Mutations in a minibinder against Rhizobium DNA topoisomerase IV

The target was DNA topoisomerase IV from Rhizobium.

Target sequence: MVPTIMNRSQVPLDSRDLETCQRVFDEIRTDHQVTKDSDEAELIASLIISLYRQGVRDPKHLQSMVEVARGLFEPIER

Starting binder sequence: PSKQREAMIELLLIIVRYLKEAGDAKGLDVQVDYIERIKNEKSEKKRKKLIREMVDNLIKNHPELPPKIKKRLKKLVEEIV

This is the structural model for those sequences.
């Protein structure tokens, strides 16, 4: 009598989920020249994970949403 | 960083959450289309109009949204535009 059934919506991200988020993160950093250890990089990573956990799995959708949020607060050159 | 940045982030997270809870994949595609148009719009005035339209579309098509959430969405739009 082992409770083996979990609510699927509560399952943690596995390594493939994290690889997808990592690829999106790296693409955004390259496209917008964001330094890996910066506060902006941390914001971007946090937002990607939050969107992914909410069910946005398409890499292009993730990137577009993050870019719109970034465009309102940080242009690449200014 | 600004209140506009924080408001836009929260706005997107609310939109995605409630569309996924509603199971409205077509609605998510519509929101993504707005996001692409906002991203590519160079006119500040037209971009603000698109942001308002994006949220108005969500509210119109999802009357089941809790009243508190509808109010929050409208407030967030005011912070952005």
């Amino acid at each position: 009598m082992v409770p083996t059934i979990m609510n699927r919506s509560q399952v943690p991200l596995d390594s493939r989920d994290l690889e997808t988020c990592q690829r999106v993160f790296d693409e955004i950093r390259t496209d917008h020249q964001v330094t890996k250890d910066s506060d902006e990089a941390e914001l971007i990573a946090s937002l990607i994970i939050s969107l992914y956990r909410q069910g946005v799995r398409d890499p292009k959708h993730l990137q577009s949403m993050v870019e719109v949020a970034r465009g309102l607060f940080e242009p690449i050159e200014r | 960083p600004s209140k506009q940045r924080e408001a836009m982030i929260e706005l997107l997270l609310i939109i995605v959450r409630y569309l996924k809870e509603a199971g409205d994949a077509k609605g998510l595609d519509v929101q993504v289309d707005y996001i692409e148009r906002i991203k590519n719009e160079k006119s500040e005035k037209k971009r603000k109009k698109l942001i308002r339209e994006m949220v108005d579309n969500l509210i119109k098509n999802h009357p089941e949204l809790p009243p508190k959430i509808k109010k929050r969405l409208k407030k967030l739009v005011e912070e952005i535009v």

All structures and outcomes here were computed rather than measured, with each effect judged by comparing predicted interfaces.

Trial 1 combined M8Y in the binder's first helix with K39I in its second, and came out far behind the starting design in the prediction. Met8 had rested against the target's Val68, Ala69 and Leu72, while Lys39 had touched Val68 and formed a salt bridge with the target's Glu67. The variant could not be placed reliably. A rigid ring may fit poorly where flexible methionine sat, and isoleucine cannot form the salt bridge, but the two effects were not separated.

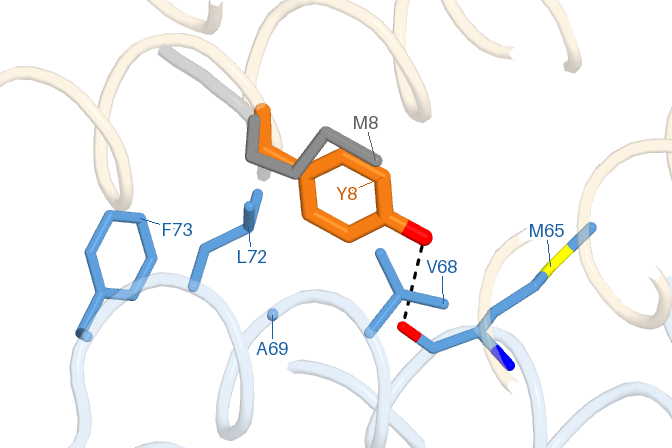
M8Y near the target's Val68, Ala69 and Leu72, with the old side chain in gray, the new one in orange and target residues in blue. Only one of the repeated predictions is pictured each time, with dashes for its possible hydrogen bonds; some don't hold up in repeat predictions, and the text doesn't count them.

Trial 2, Q31D in the second helix, fell behind the starting design. Gln31 had no lasting contact with the target, and the variant's position was uncertain, so contacts do not explain the result. Aspartate's low preference for helices is one possible cause.

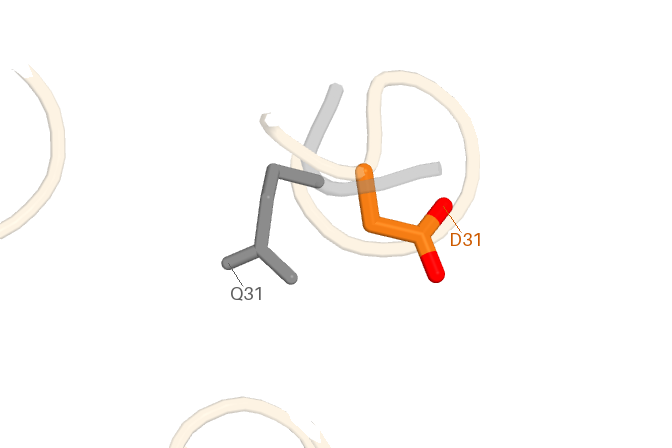
Q31D, with no target residue near enough to be drawn.

Trial 3 paired R5Q in the first helix with E44P in the third. It came out ahead in the prediction and became the parent, the design on which further mutations were made. Arg5 had formed a salt bridge with the target's Glu40 and leaned on its Phe73. Gln5 instead lay against the target's Arg70 and hydrogen-bonded to its backbone, a role that suits a neutral amide beside a positive residue. The binder shifted, bringing its Pro1 onto the target's Leu43 and its Arg47 onto Phe73, while its Met8 left Leu72. Position 44 had no steady contact before or after, but proline could have altered the binder's shape, so the credit belongs to the pair.

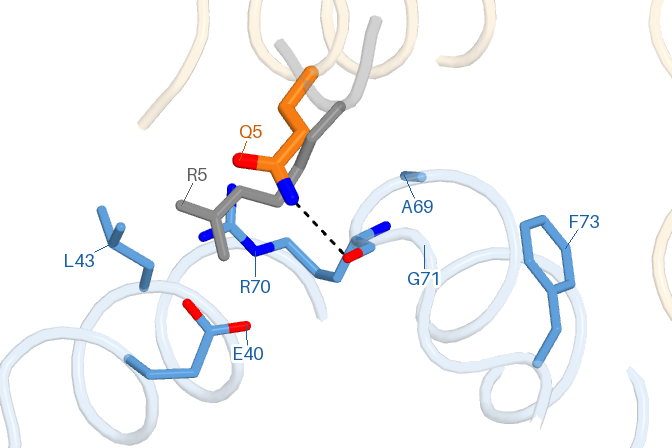
R5Q beside the target's Glu40, Leu43, Arg70 and Phe73.

Trial 4 introduced R17E in the first helix and K39W in the second, and the prediction put it far behind the parent. Arg17 had touched the target's Gln54 and sat near the like charge of its Arg8, so glutamate might have seemed a good match. Lys39, however, had contacted the target's Ser64 and Val68 and paired with Glu67, and bulky, neutral tryptophan cannot supply that charge. No dependable placement emerged, as in the earlier pair that removed Lys39.

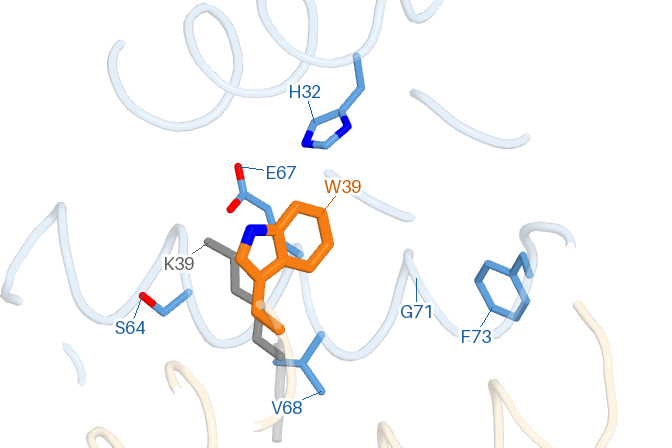
K39W near the target's Ser64, Glu67, Val68 and Phe73.

In trial 5, Q5Y in the first helix came out behind. Tyrosine lay against the target's Leu43, Ala69 and Phe73 but gave up the hydrogen bond to the Arg70 backbone. The binder's Gln4 also reached Phe73, and its Arg47 moved from there to Leu72. The backbone hydrogen bond may have been worth more than the added nonpolar contact.

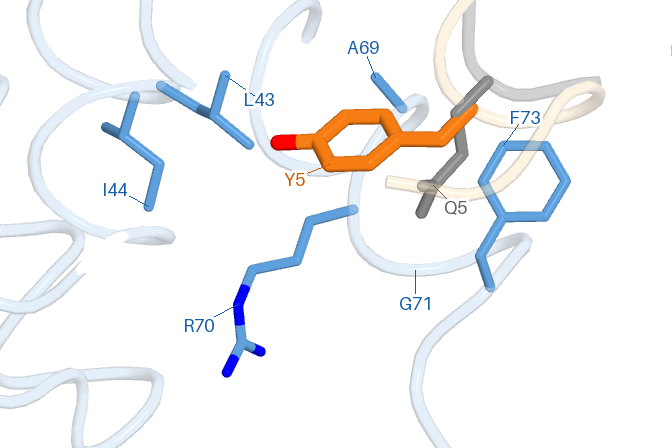
Q5Y among the target's Leu43, Ala69, Arg70 and Phe73.

Trial 6, with E10L in the first helix and K42R in a loop, finished far behind the parent. Position 10 made no steady contact in either form. Arg42 gained a salt bridge to the target's Glu77, and the binder's Arg17 exchanged its packing against Gln54 for a backbone hydrogen bond. These changes do not account for so large a setback, but they show that a new salt bridge need not mean a better design.

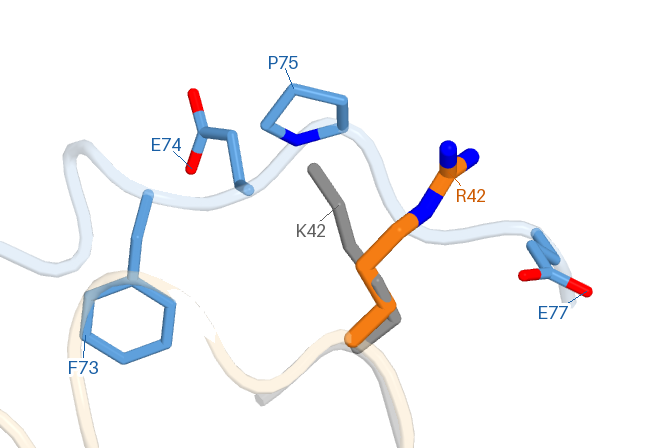
K42R near the target's Phe73, Glu74, Pro75 and Glu77.

Trial 7 tested E10Y alone, which came out behind in the prediction. Neither glutamate nor tyrosine held a contact with the target, yet the binder shifted position. Together with the preceding trial, this suggests an indirect role for Glu10, perhaps in stabilizing the binder's own helices through its charge.

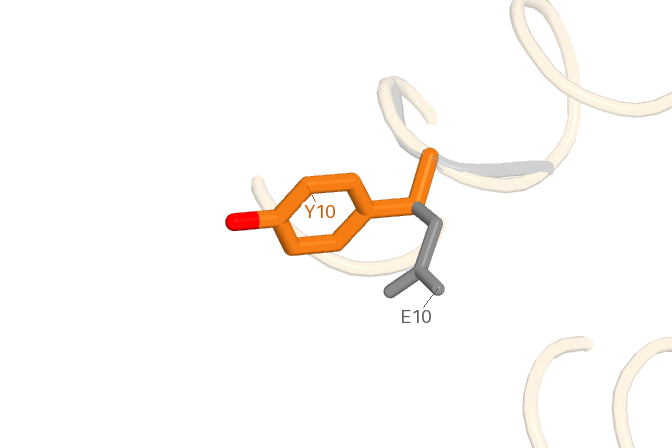
E10Y, with the old binder overlaid on the new pose and no target residue close enough to draw.

Trial 8 changed two neighbors on the first helix, L13F and V16G, and landed far behind. Leu13 had sat against the target's Ser50 and Leu51, and Val16 against its Gln54, Val56 and Met65. The variant had no trustworthy placement. Glycine removes the side chain and tends to loosen a helix, while phenylalanine needs more room than leucine, so either could have contributed.

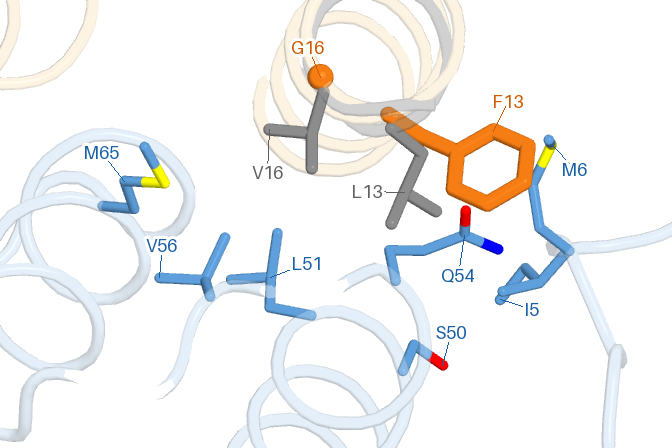
L13F and V16G overlaid on the earlier design's pose, near the target's Ser50, Leu51, Gln54, Val56 and Met65.

Trial 9 made the mutation I35L in the second helix and came out ahead, so Leu35 joined Gln5 and Pro44 in the parent. Ile35 had touched the target's Ser64, Met65 and Val68, and leucine kept Met65 and Val68. Elsewhere, the binder's Lys39 reached the target's Phe73, and its Arg17 lost contact with Gln54. Leucine is the same size as isoleucine but branches farther from the backbone, which probably suited both the helix and this nonpolar patch.

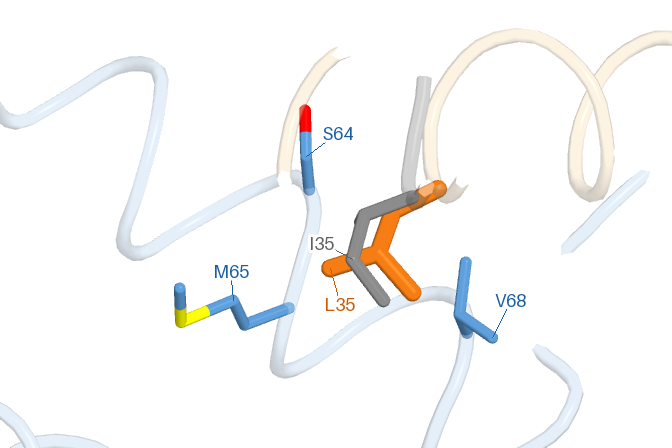
I35L against the target's Ser64, Met65 and Val68.

Trial 10 made the mutation V32L, one turn away, and came out far behind the new parent. Val32 had rested on the target's His61, and leucine reached Met65 as well. The binder's Lys20 gained a hydrogen bond to the backbone of the target's Gly55, while its Glu36 lost one to Ser64. The longer side chain may have crowded a site that valine already filled.

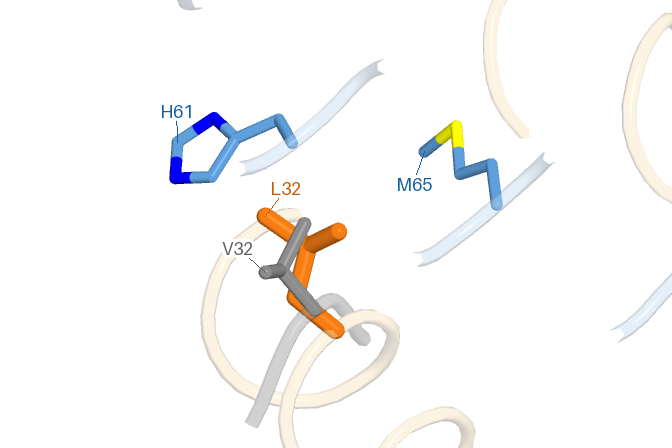
V32L beside the target's His61 and Met65.

In trial 11, K20N in the first helix and L28A in the second left the design far behind in the prediction. Lys20 had lain against the target's Gly55, whereas Asn20 hydrogen-bonded to the backbone of its Gln54. Leu28 had only grazed the target's Met65, and alanine made no steady contact. The binder's Arg47 also lost Phe73. Leu28 may have given more support than its light contact implied, although this trial alone could not assign the loss.

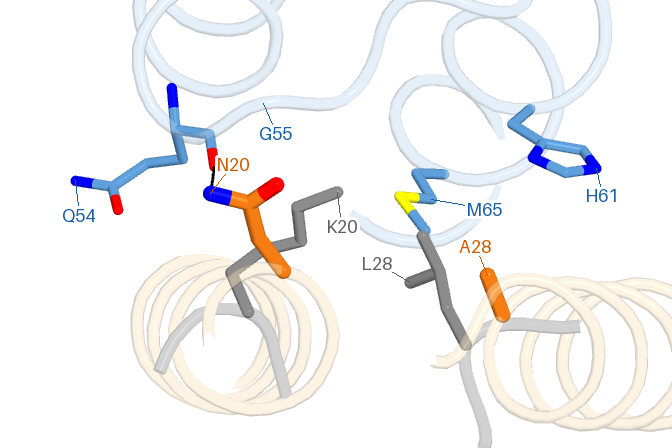
K20N and L28A near the target's Gln54, Gly55, His61 and Met65.

Trial 12 combined V32L with I69T in the fourth helix and ended far behind the parent. Leu32 again touched the target's His61 and Met65, and Lys20 again bonded to the Gly55 backbone. Binder position 69 had no lasting contact in either form. This time the Glu36 hydrogen bond was not lost, which makes leucine's poor fit a likelier common cause than the loss of that bond.

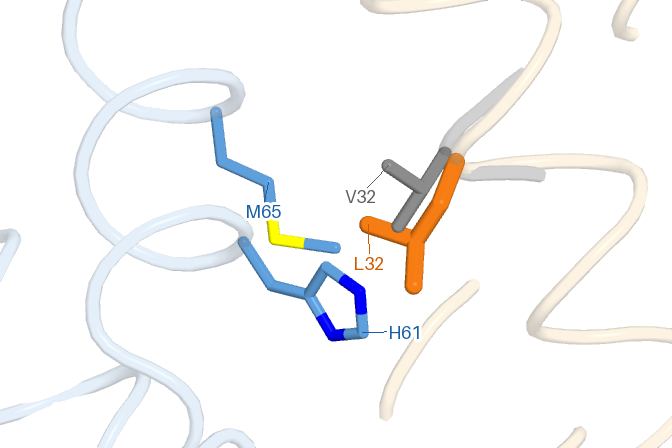
V32L in trial 12, with the target's His61 and Met65.

Trial 13 put V16A and K20N together on the first helix. The prediction placed it ahead, and both mutations passed into the parent. Where valine had packed, Ala16 only brushed the target's Gln54, Val56 and Met65, along with Leu51. Asn20 hydrogen-bonded to the Gln54 backbone and settled against Gln54 and Gly55. The binder's Leu28 gained the target's His61 and its Lys39 gained Val68, while its Gln5 stopped packing against Arg70. A smaller residue at 16 may have let the short asparagine sit closer to the end of the target's helix. Asn20 had made the same bond in trial 11, so its value apparently depended on the surrounding residues.

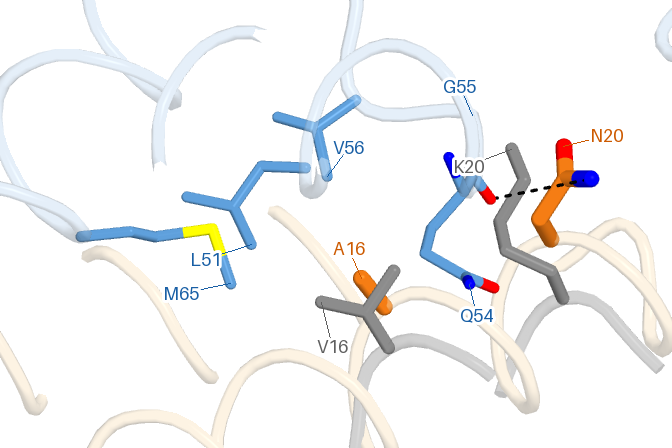
V16A and K20N beside the target's Leu51, Gln54, Gly55, Val56 and Met65.

Trial 14 tested L13F by itself, and it came out behind. Phenylalanine touched the same target residues as leucine, Ser50 and Leu51, but the binder's Met8 lost its contact with Ala69 and its Asn20 no longer packed against Gln54. Losses on both sides of the mutation suggest that the ring nudged the first helix out of its seat.

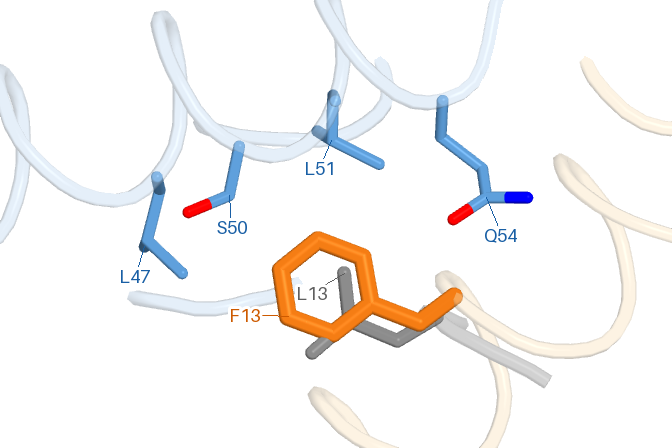
L13F near the target's Leu47, Ser50, Leu51 and Gln54.

With N20A in the first helix and L28F in the second, trial 15 fell far behind the parent. Ala20 still touched the target's Gly55 but lost both the hydrogen bond and the packing with Gln54. Phe28 kept the target's His61 and spread onto Val56 and Met65. The missing polar anchor, crowding by the ring, or both could explain the outcome.

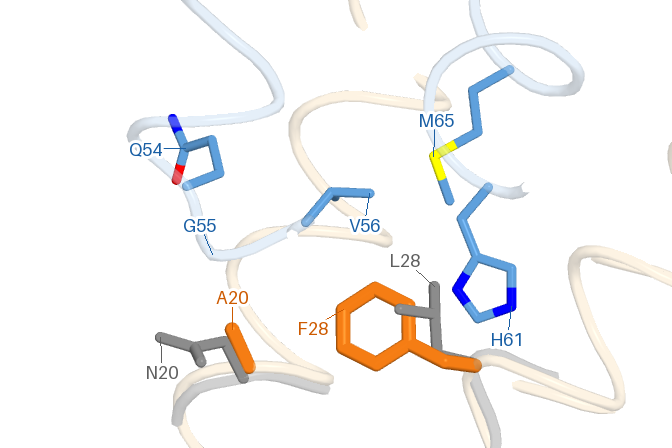
L28F and N20A with the target's Gln54, Gly55, Val56, His61 and Met65.

Trial 16, L12A in the first helix, came out far behind in the prediction. Leu12 had packed against the target's Met65 and Ala69, whereas alanine only skimmed Leu51 and Met65. A new contact between the binder's Leu13 and the target's Leu47 did not compensate. Shortening this side chain probably left a gap in the hydrophobic center of the interface.

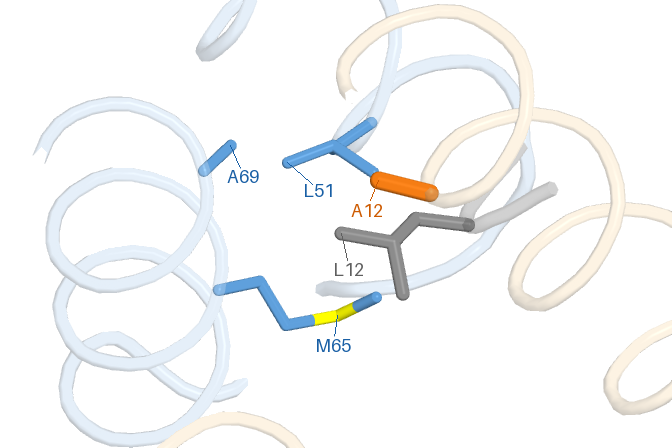
L12A among the target's Leu51, Met65 and Ala69.

Trial 17, V30T in the second helix, came out about level with the parent and was not kept. Neither residue held a contact with the target, and their similar shapes are consistent with the lack of change.

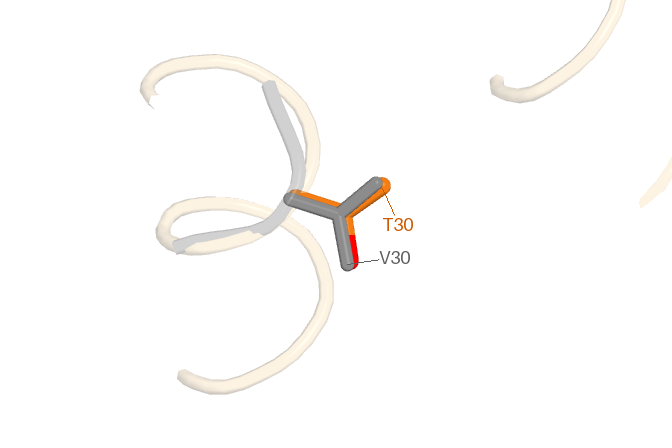
V30T, with no target residue within drawing distance.

The best design was the one from trial 13, carrying R5Q, V16A, K20N, I35L and E44P. It came out far ahead of the starting design, and its interface was predicted with confidence.

Final binder sequence: PSKQQEAMIELLLIIARYLNEAGDAKGLDVQVDYLERIKNEKSPKKRKKLIREMVDNLIKNHPELPPKIKKRLKKLVEEIV

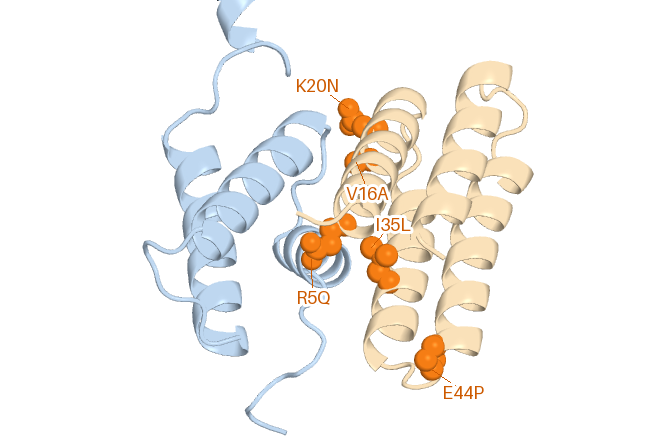
The whole final complex, with the target in pale blue, the binder in pale orange and the side chains that differ from the start as orange spheres.

The predictions favored a binder that laid two helices of medium-sized nonpolar side chains across the target. On the first helix, Met8 and Leu12 covered the target's Met65, Val68 and Ala69, Ile9 met its Leu47, and Leu13 met its Ser50 and Leu51. On the second, Leu28 and Val32 rested on the target's His61, and Leu35 on its Met65 and Val68. Single mutations gave the firmest preferences: leucine over alanine at binder position 12, leucine over phenylalanine at 13, valine over leucine at 32, and leucine over isoleucine at 35.

Around that center, the favored design had polar links from its Asn20 to the target's Gln54 backbone, from Asp29 to His61, from Glu36 to Ser64 and from Lys39 to Glu67. Asp29 and Glu36 were never varied, and the case for a positive charge at 39 rested on double mutations. Ala16 with Asn20, and Gln5 with Pro44, were favored as pairs and are best carried over together. The predictions went against every variant that introduced an aromatic ring, at binder positions 5, 8, 10, 13, 28 or 39, though several of these carried a second mutation. They also went against the replacements tried for Glu10 and Gln31, so a binder position without a target contact should not be assumed free to change.